Client: A phenylalanine sits on a helix of my target, a nuclease A inhibitor-like protein from Oscillatoriales, in a site it shares with leucines and glutamates. What does a minibinder need there?

The target sequence is: MNPINTPLTEQLAELTNRLFWLSESEFPFQVIIWDTDRVTIEQLLKLTYHPPNTPVQTLTIHEFFAPALEGLGSFSYLLDQALIGRYRILYNYLTYYLDNIKVYRVGTHPIYIYIMGITRDENLAGIATQIIETIPQSSRIHPQ

The 63-residue starting binder is: MSQIDRIKRFLKEKNPELYRELVRELERMRRSGSYSEEDIEALAREFIRKIYRFVRRERRRNQ

The two are predicted to dock like this:
Amino acid sequence: MNPINTPLTEQLAELTNRLFWLSESEFPFQVIIWDTDRVTIEQLLKLTYHPPNTPVQTLTIHEFFAPALEGLGSFSYLLDQALIGRYRILYNYLTYYLDNIKVYRVGTHPIYIYIMGITRDENLAGIATQIIETIPQSSRIHPQ
Amino acid sequence: MSQIDRIKRFLKEKNPELYRELVRELERMRRSGSYSEEDIEALAREFIRKIYRFVRRERRRNQ
């Protein structure tokens, strides 16, 4: 029986154990919890040790996971089914236990990913990874 | 149908250059006299990464 009082960070560590985000790159996840219920972009950059002018983009959690979980798309069809299963469990856990989830894309090469939401104890918590995107002009996140 | 066969089918249609690369790697592994299921799975992940890059590049070109 999954213990209902298992701390969220321990559950996230178990769900991400030996798990990698398979995209153009393949980086593991790290579990994060911060002693605050919100961050500005400036505070996010300080907490994550990035320079203050580092570009930041936000996404929904649905947008981040879509290449792996959305339907019969070419990527979903090509992935190992066990991997898809782990991503779905992770996605469902995050969306069930965290409120107001935001995905932060920080920097350009690599892009640091922080998937963060608010716990019942009013802390920001979630997971982090990295991705590589080899795109000539599209590493900028500014609106044109 | 195995994962590697699905990848081969996709590449044969969408990116023949990558298809030929994958076929070469599979032949190289077979000529070595032994390769594990783990080795095939690693090769599949390698080519999935290449496919992500290819599709992202194609999407940018079509925008």

Consultant: That is target F75, which forms a hydrophobic patch with L22, L78 and L79. Binder helix 3 covers the patch and extends arginines to target E24, E26 and E133, while helix 1 lies against target Y77 and L78. All structures and binding effects here are computed, not measured.

Client: Binder Q3 hydrogen-bonds to the target's L78 backbone and touches its D80, while V55 rests on target F75. With Q3R+V55M, is binding tightened or loosened?

Consultant: Greatly loosened, the prediction says. M55 keeps target F75, but binder I51 loses it. R3 lies along target L78, L79 and D80 without the hydrogen bond, which may be part of the cost.

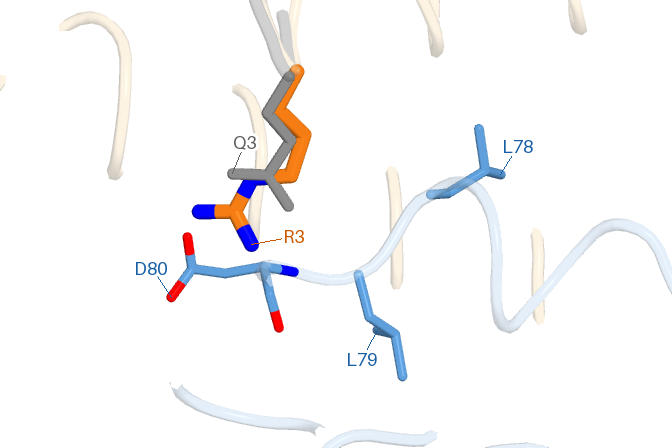
Q3R beside target L78, L79 and D80, with the old side chain gray, the new one orange and target residues blue. These views use one predicted model apiece and draw its polar contacts as dashes; a bond that most other predictions lack is treated as absent in the text.

Client: Binder R53 forms a salt bridge with target E24 and touches its T134, and R60 meets target I135. How does R53V+R60Q alter the interaction?

Consultant: The predicted interaction is diminished. V53 still reaches target E24 but cannot pair with its charge, and Q60 only grazes target I135. A new contact between binder I7 and target L78 apparently fails to compensate.

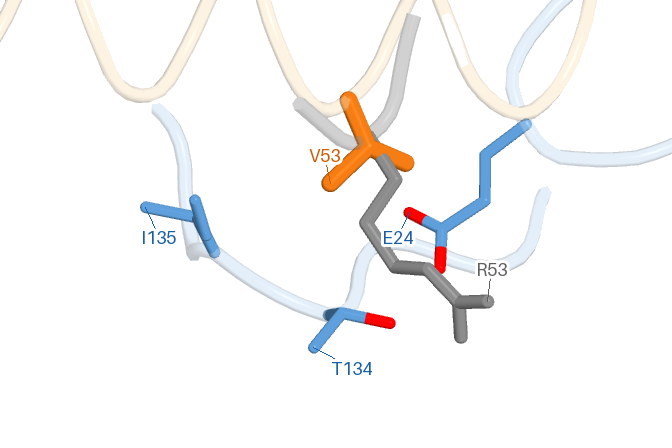
R53V with target E24, T134 and I135.

Client: Binder R45 pairs with target E26, and I48 nestles among target L22, L78 and L79. Does R45T+I48V gain or lose affinity?

Consultant: It is predicted to lose a great deal. No reliable bound arrangement emerges, so I can only infer that removing a charge pair while shrinking a hydrophobic side chain costs too much.

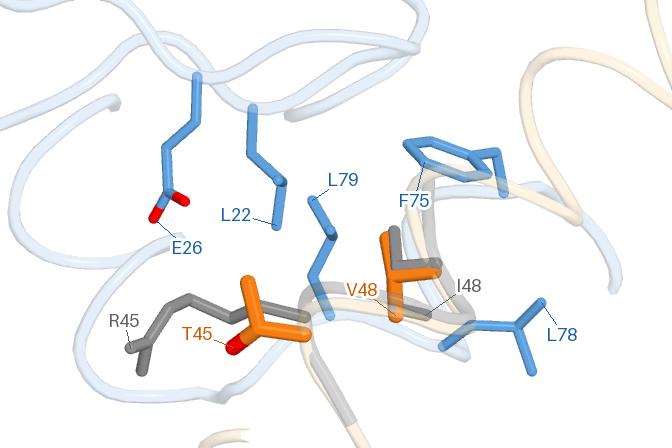
R45T+I48V with target L22, E26, F75, L78 and L79.

Client: R45E+R56H replaces the binder arginines that pair with target E26 and E133. Is binding tighter or looser?

Consultant: Much looser, as modelled, with no dependable placement of the binder. E45 would probably repel target E26, and a mostly neutral histidine is a poor substitute for arginine's charge.

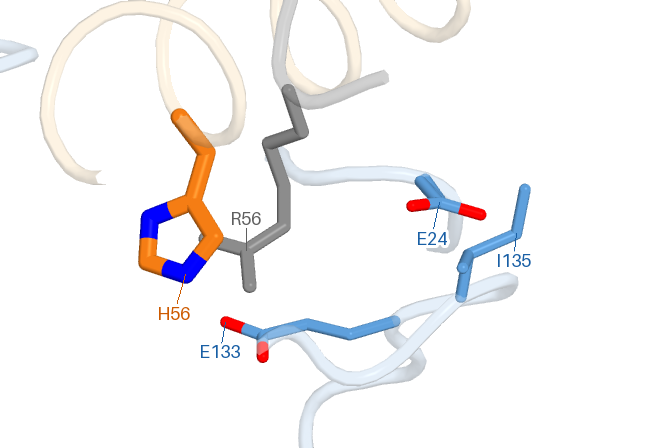
R56H with target E24, E133 and I135.

Client: What does Q3L+R53L do to the interaction, given Q3's bond to the target's L78 backbone and R53's bridge to target E24?

Consultant: It is expected to weaken sharply. The binder's position becomes uncertain, plausibly because leucine side chains can make neither polar link.

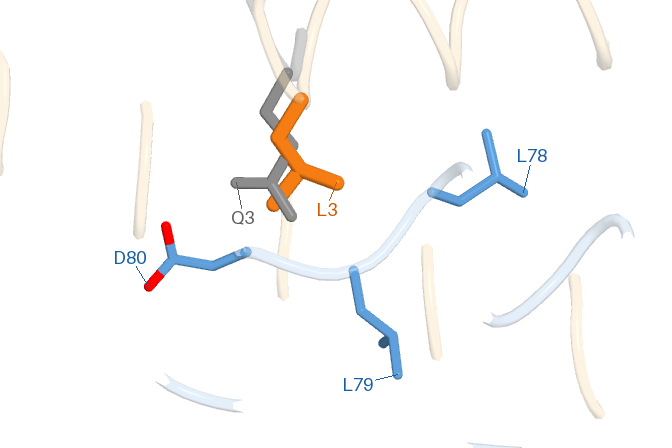
Q3L laid onto the earlier design's pose, with target L78, L79 and D80.

Client: On helix 1, R6 leans on target Y77 and bonds to its backbone, while F10 touches target S74 and L78. Does R6M+F10L gain affinity or lose it?

Consultant: Computed affinity falls steeply, and the new contacts cannot be trusted. Methionine lacks arginine's hydrogen-bond donors and leucine offers less surface than phenylalanine, so either could be responsible.

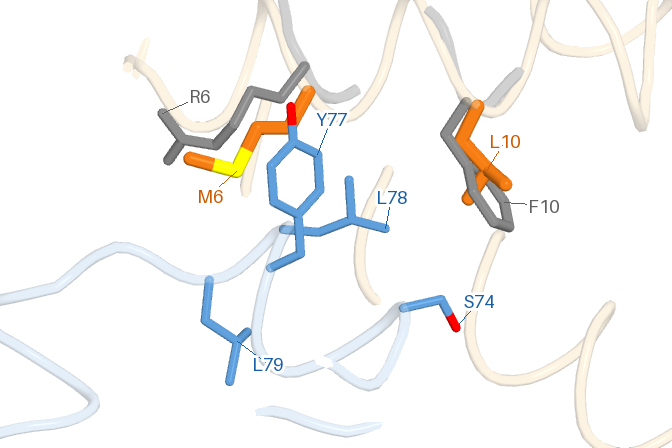
R6M+F10L laid onto the earlier design's pose, with target S74, Y77, L78 and L79.

Client: Binder I7 just brushes target L78, and I51 sits against target F75 and L78. Does I7F+I51L tighten or loosen binding?

Consultant: It loosens predicted binding greatly, leaving no convincing docked structure. Both positions stay hydrophobic, so I suspect shape: a bulky ring or altered branching might disturb how the binder's helices fit together.

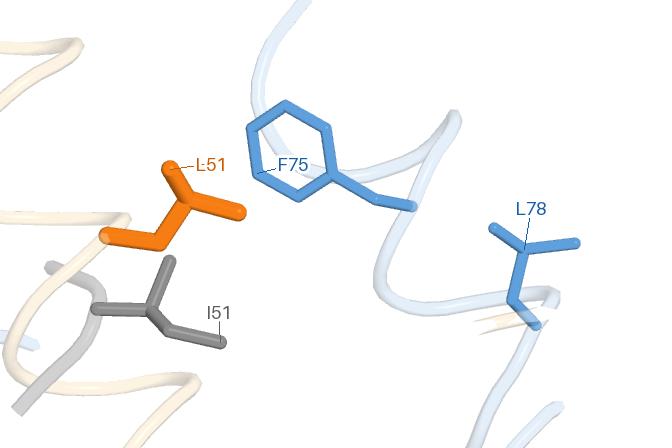
I51L with target F75 and L78.

Client: Binder I48 contacts target L22, L78 and L79, and R56 bridges to target E133 while touching its I135. How does I48L+R56N change the interaction?

Consultant: The modelled interaction is greatly diminished. L48 remains engaged, now with target L22, F75 and L78, whereas N56 has no lasting contact. That makes the lost arginine the likelier cause.

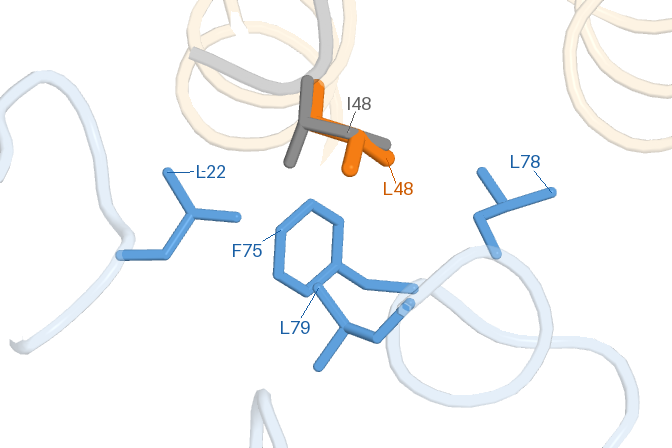
I48L with target L22, F75, L78 and L79.

Client: I7V+I48V trims the isoleucine skimming target L78 and the one among the target's leucines. Does affinity rise or fall against the running best, still the starting design?

Consultant: Predicted affinity falls. V7 remains marginal, and V48 keeps only target L22. Binder I51 loses target F75, although R6 gains a bond to the target's L79 backbone. Valine seems too short to fill the space at 48.

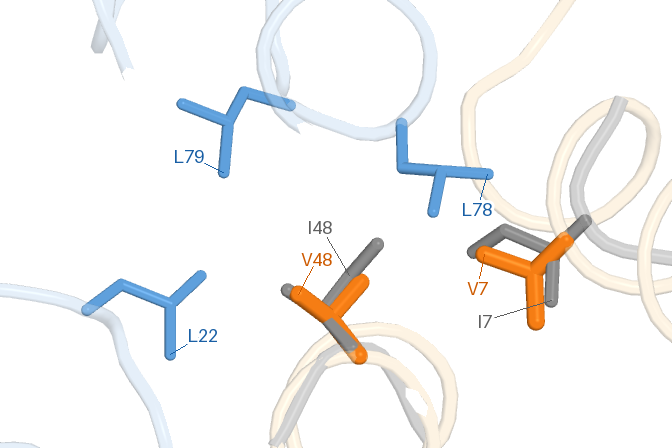
I7V+I48V with target L22, L78 and L79.

Client: Binder Y52 lies against target S23, E24, P67 and F75, beside I51 on target F75 and L78. With I51L+Y52H, is binding tightened or loosened?

Consultant: Severely loosened in the prediction, with no settled binding mode. Histidine's smaller, more polar ring may cover this surface poorly, but I51L has now appeared in two heavy losses and could share the blame.

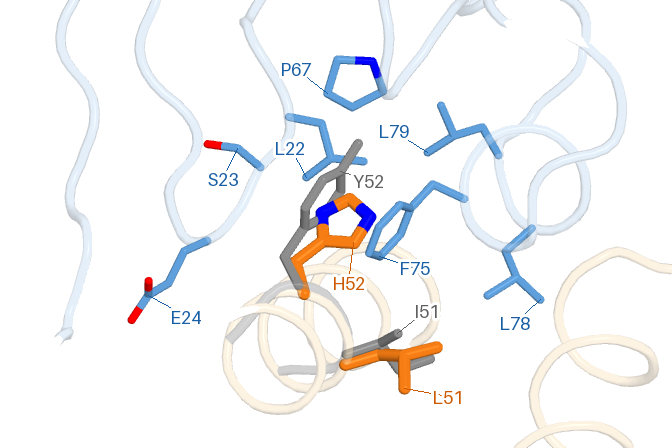
I51L+Y52H laid onto the earlier design's pose, with target L22, S23, E24, P67, F75, L78 and L79.

Client: Binder V55 touches target F75, and R57 has no consistent partner. How does V55M+R57E alter the interaction?

Consultant: The predicted interaction is enhanced, and this variant becomes the running best. M55 stays on target F75, E57 meets target P136, and R56 gains a bond to the target's T134 backbone. Binder I51 and R60 let go of target F75 and I135, respectively. V55M also appeared in a poor variant with Q3R, so its companion seems to matter, but neither mutation here is isolated.

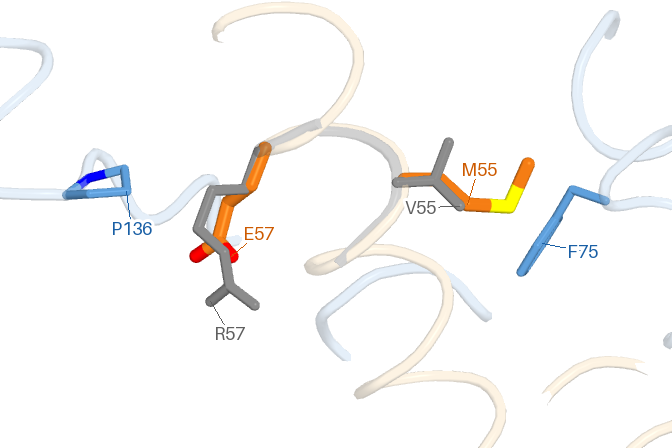
V55M+R57E with target F75 and P136.

Client: From there, R56E+E57R swaps the charges of R56, on target E133 and T134, and E57, on target P136. Is affinity gained or lost?

Consultant: Much of the computed affinity is lost. Neither new residue holds a target contact, though binder I48 picks up target L78 and R60 regains target I135. Net charge is unchanged, so placement probably matters, with E56 repelled by target E133.

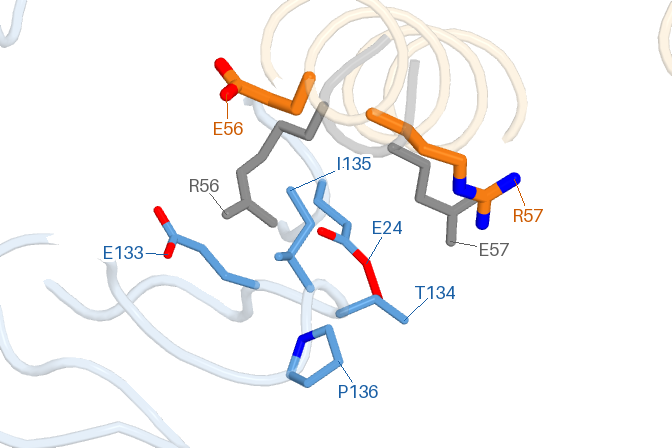
R56E+E57R with target E24, E133, T134, I135 and P136.

Client: In the running best, R6 bonds to the backbones of target Y77 and L79, and R45 pairs with target E26. Does R6F+R45F make binding tighter or looser?

Consultant: Far looser, by prediction, and the binder finds no clear seat. Phenylalanine supplies bulk without the hydrogen bonds or charge these positions appear to need.

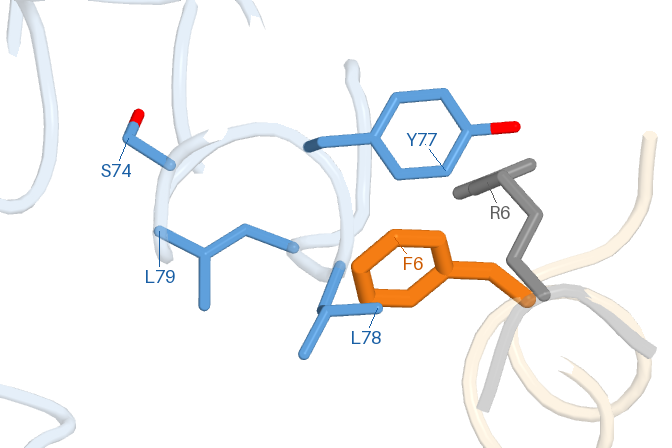
R6F laid onto the earlier design's pose, with target S74, Y77, L78 and L79.

Client: Binder I48 now touches target L22, F75 and L79, and Y52 touches target S23, E24 and F75. What does I48L+Y52F do to the interaction?

Consultant: It enhances the modelled interaction, and both mutations carry forward. L48 trades target L79 for L78, F52 adds target P67, and I51 regains target F75. Rebranching one side chain and removing a hydroxyl from the other may improve the hydrophobic fit. This also points further toward R56N as the problem in I48L+R56N.

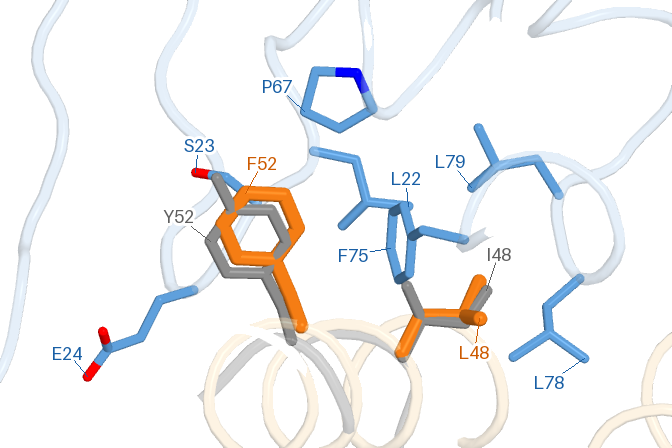
I48L+Y52F with target L22, S23, E24, P67, F75, L78 and L79.

Client: Binder I51 rests on target F75 and L78, while R53 bridges to target E24 and touches its T134. Does I51E+R53Y gain or lose affinity?

Consultant: It is expected to lose heavily, and no trustworthy complex results. A carboxylate against the hydrophobic patch is probably costly, and tyrosine cannot keep the salt bridge.

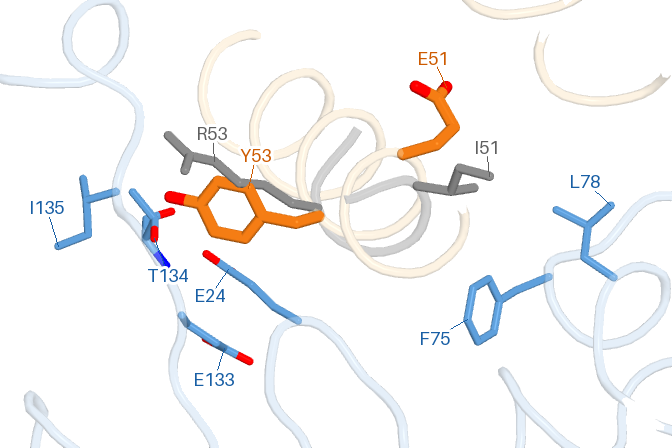
I51E+R53Y laid onto the earlier design's pose, with target E24, F75, L78, E133, T134 and I135.

Client: Binder F10 touches target L78, and E41 on helix 3 has no regular contact. With F10Y+E41S, is binding tightened or loosened?

Consultant: Tightened, by the look of the prediction, making this the running best. Y10 stays on target L78, S41 remains unengaged, and I51 slips off target F75. These contacts don't explain the gain.

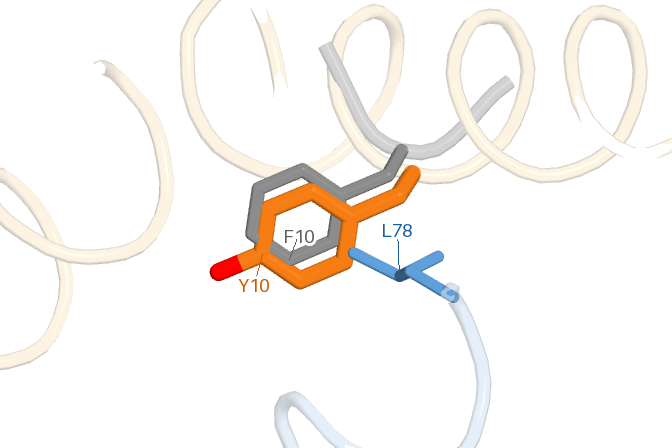
F10Y with target L78.

Client: Which design is best overall?

Consultant: The one carrying F10Y+E41S+I48L+Y52F+V55M+R57E. It is predicted to bind far better than the start, with a confidently modelled interface.

Its sequence is: MSQIDRIKRYLKEKNPELYRELVRELERMRRSGSYSEEDISALAREFLRKIFRFMREERRRNQ

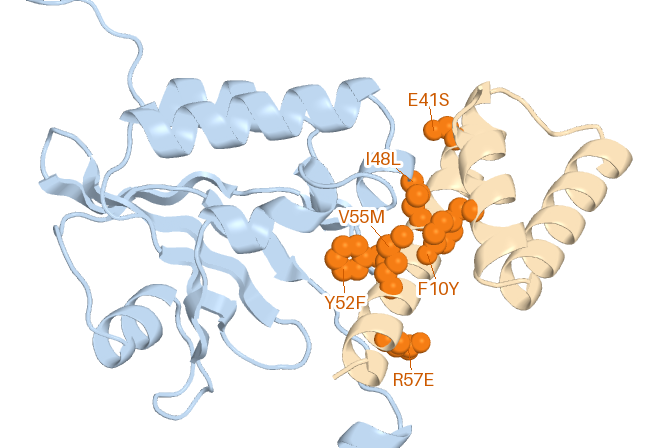
The final complex, with the target pale blue, the binder pale orange and side chains that differ from the start as orange spheres.

Client: So what does this target want from a binder?

Consultant: The predictions favor a closely fitted hydrophobic face on helix 3, with L48, I51, F52 and M55 together covering target L22, P67, F75 and L78. Around it they favor arginines: R45 and R49 pairing with target E26, R53 against target E24, and R56 against target E133, with E57 beside it on target P136. On helix 1, they favor the hydrogen-bond donors Q3 and R6 for the target backbone from Y77 to L79, and an aromatic ring at 10 on target L78.

Because the mutations come in pairs, single-position preferences remain inferences. Still, the predictions argue against shrinking binder position 48, putting leucine or a charge at 51 or histidine at 52, giving up the backbone hydrogen bonds, and neutralizing or reversing the arginines that face the target's glutamates.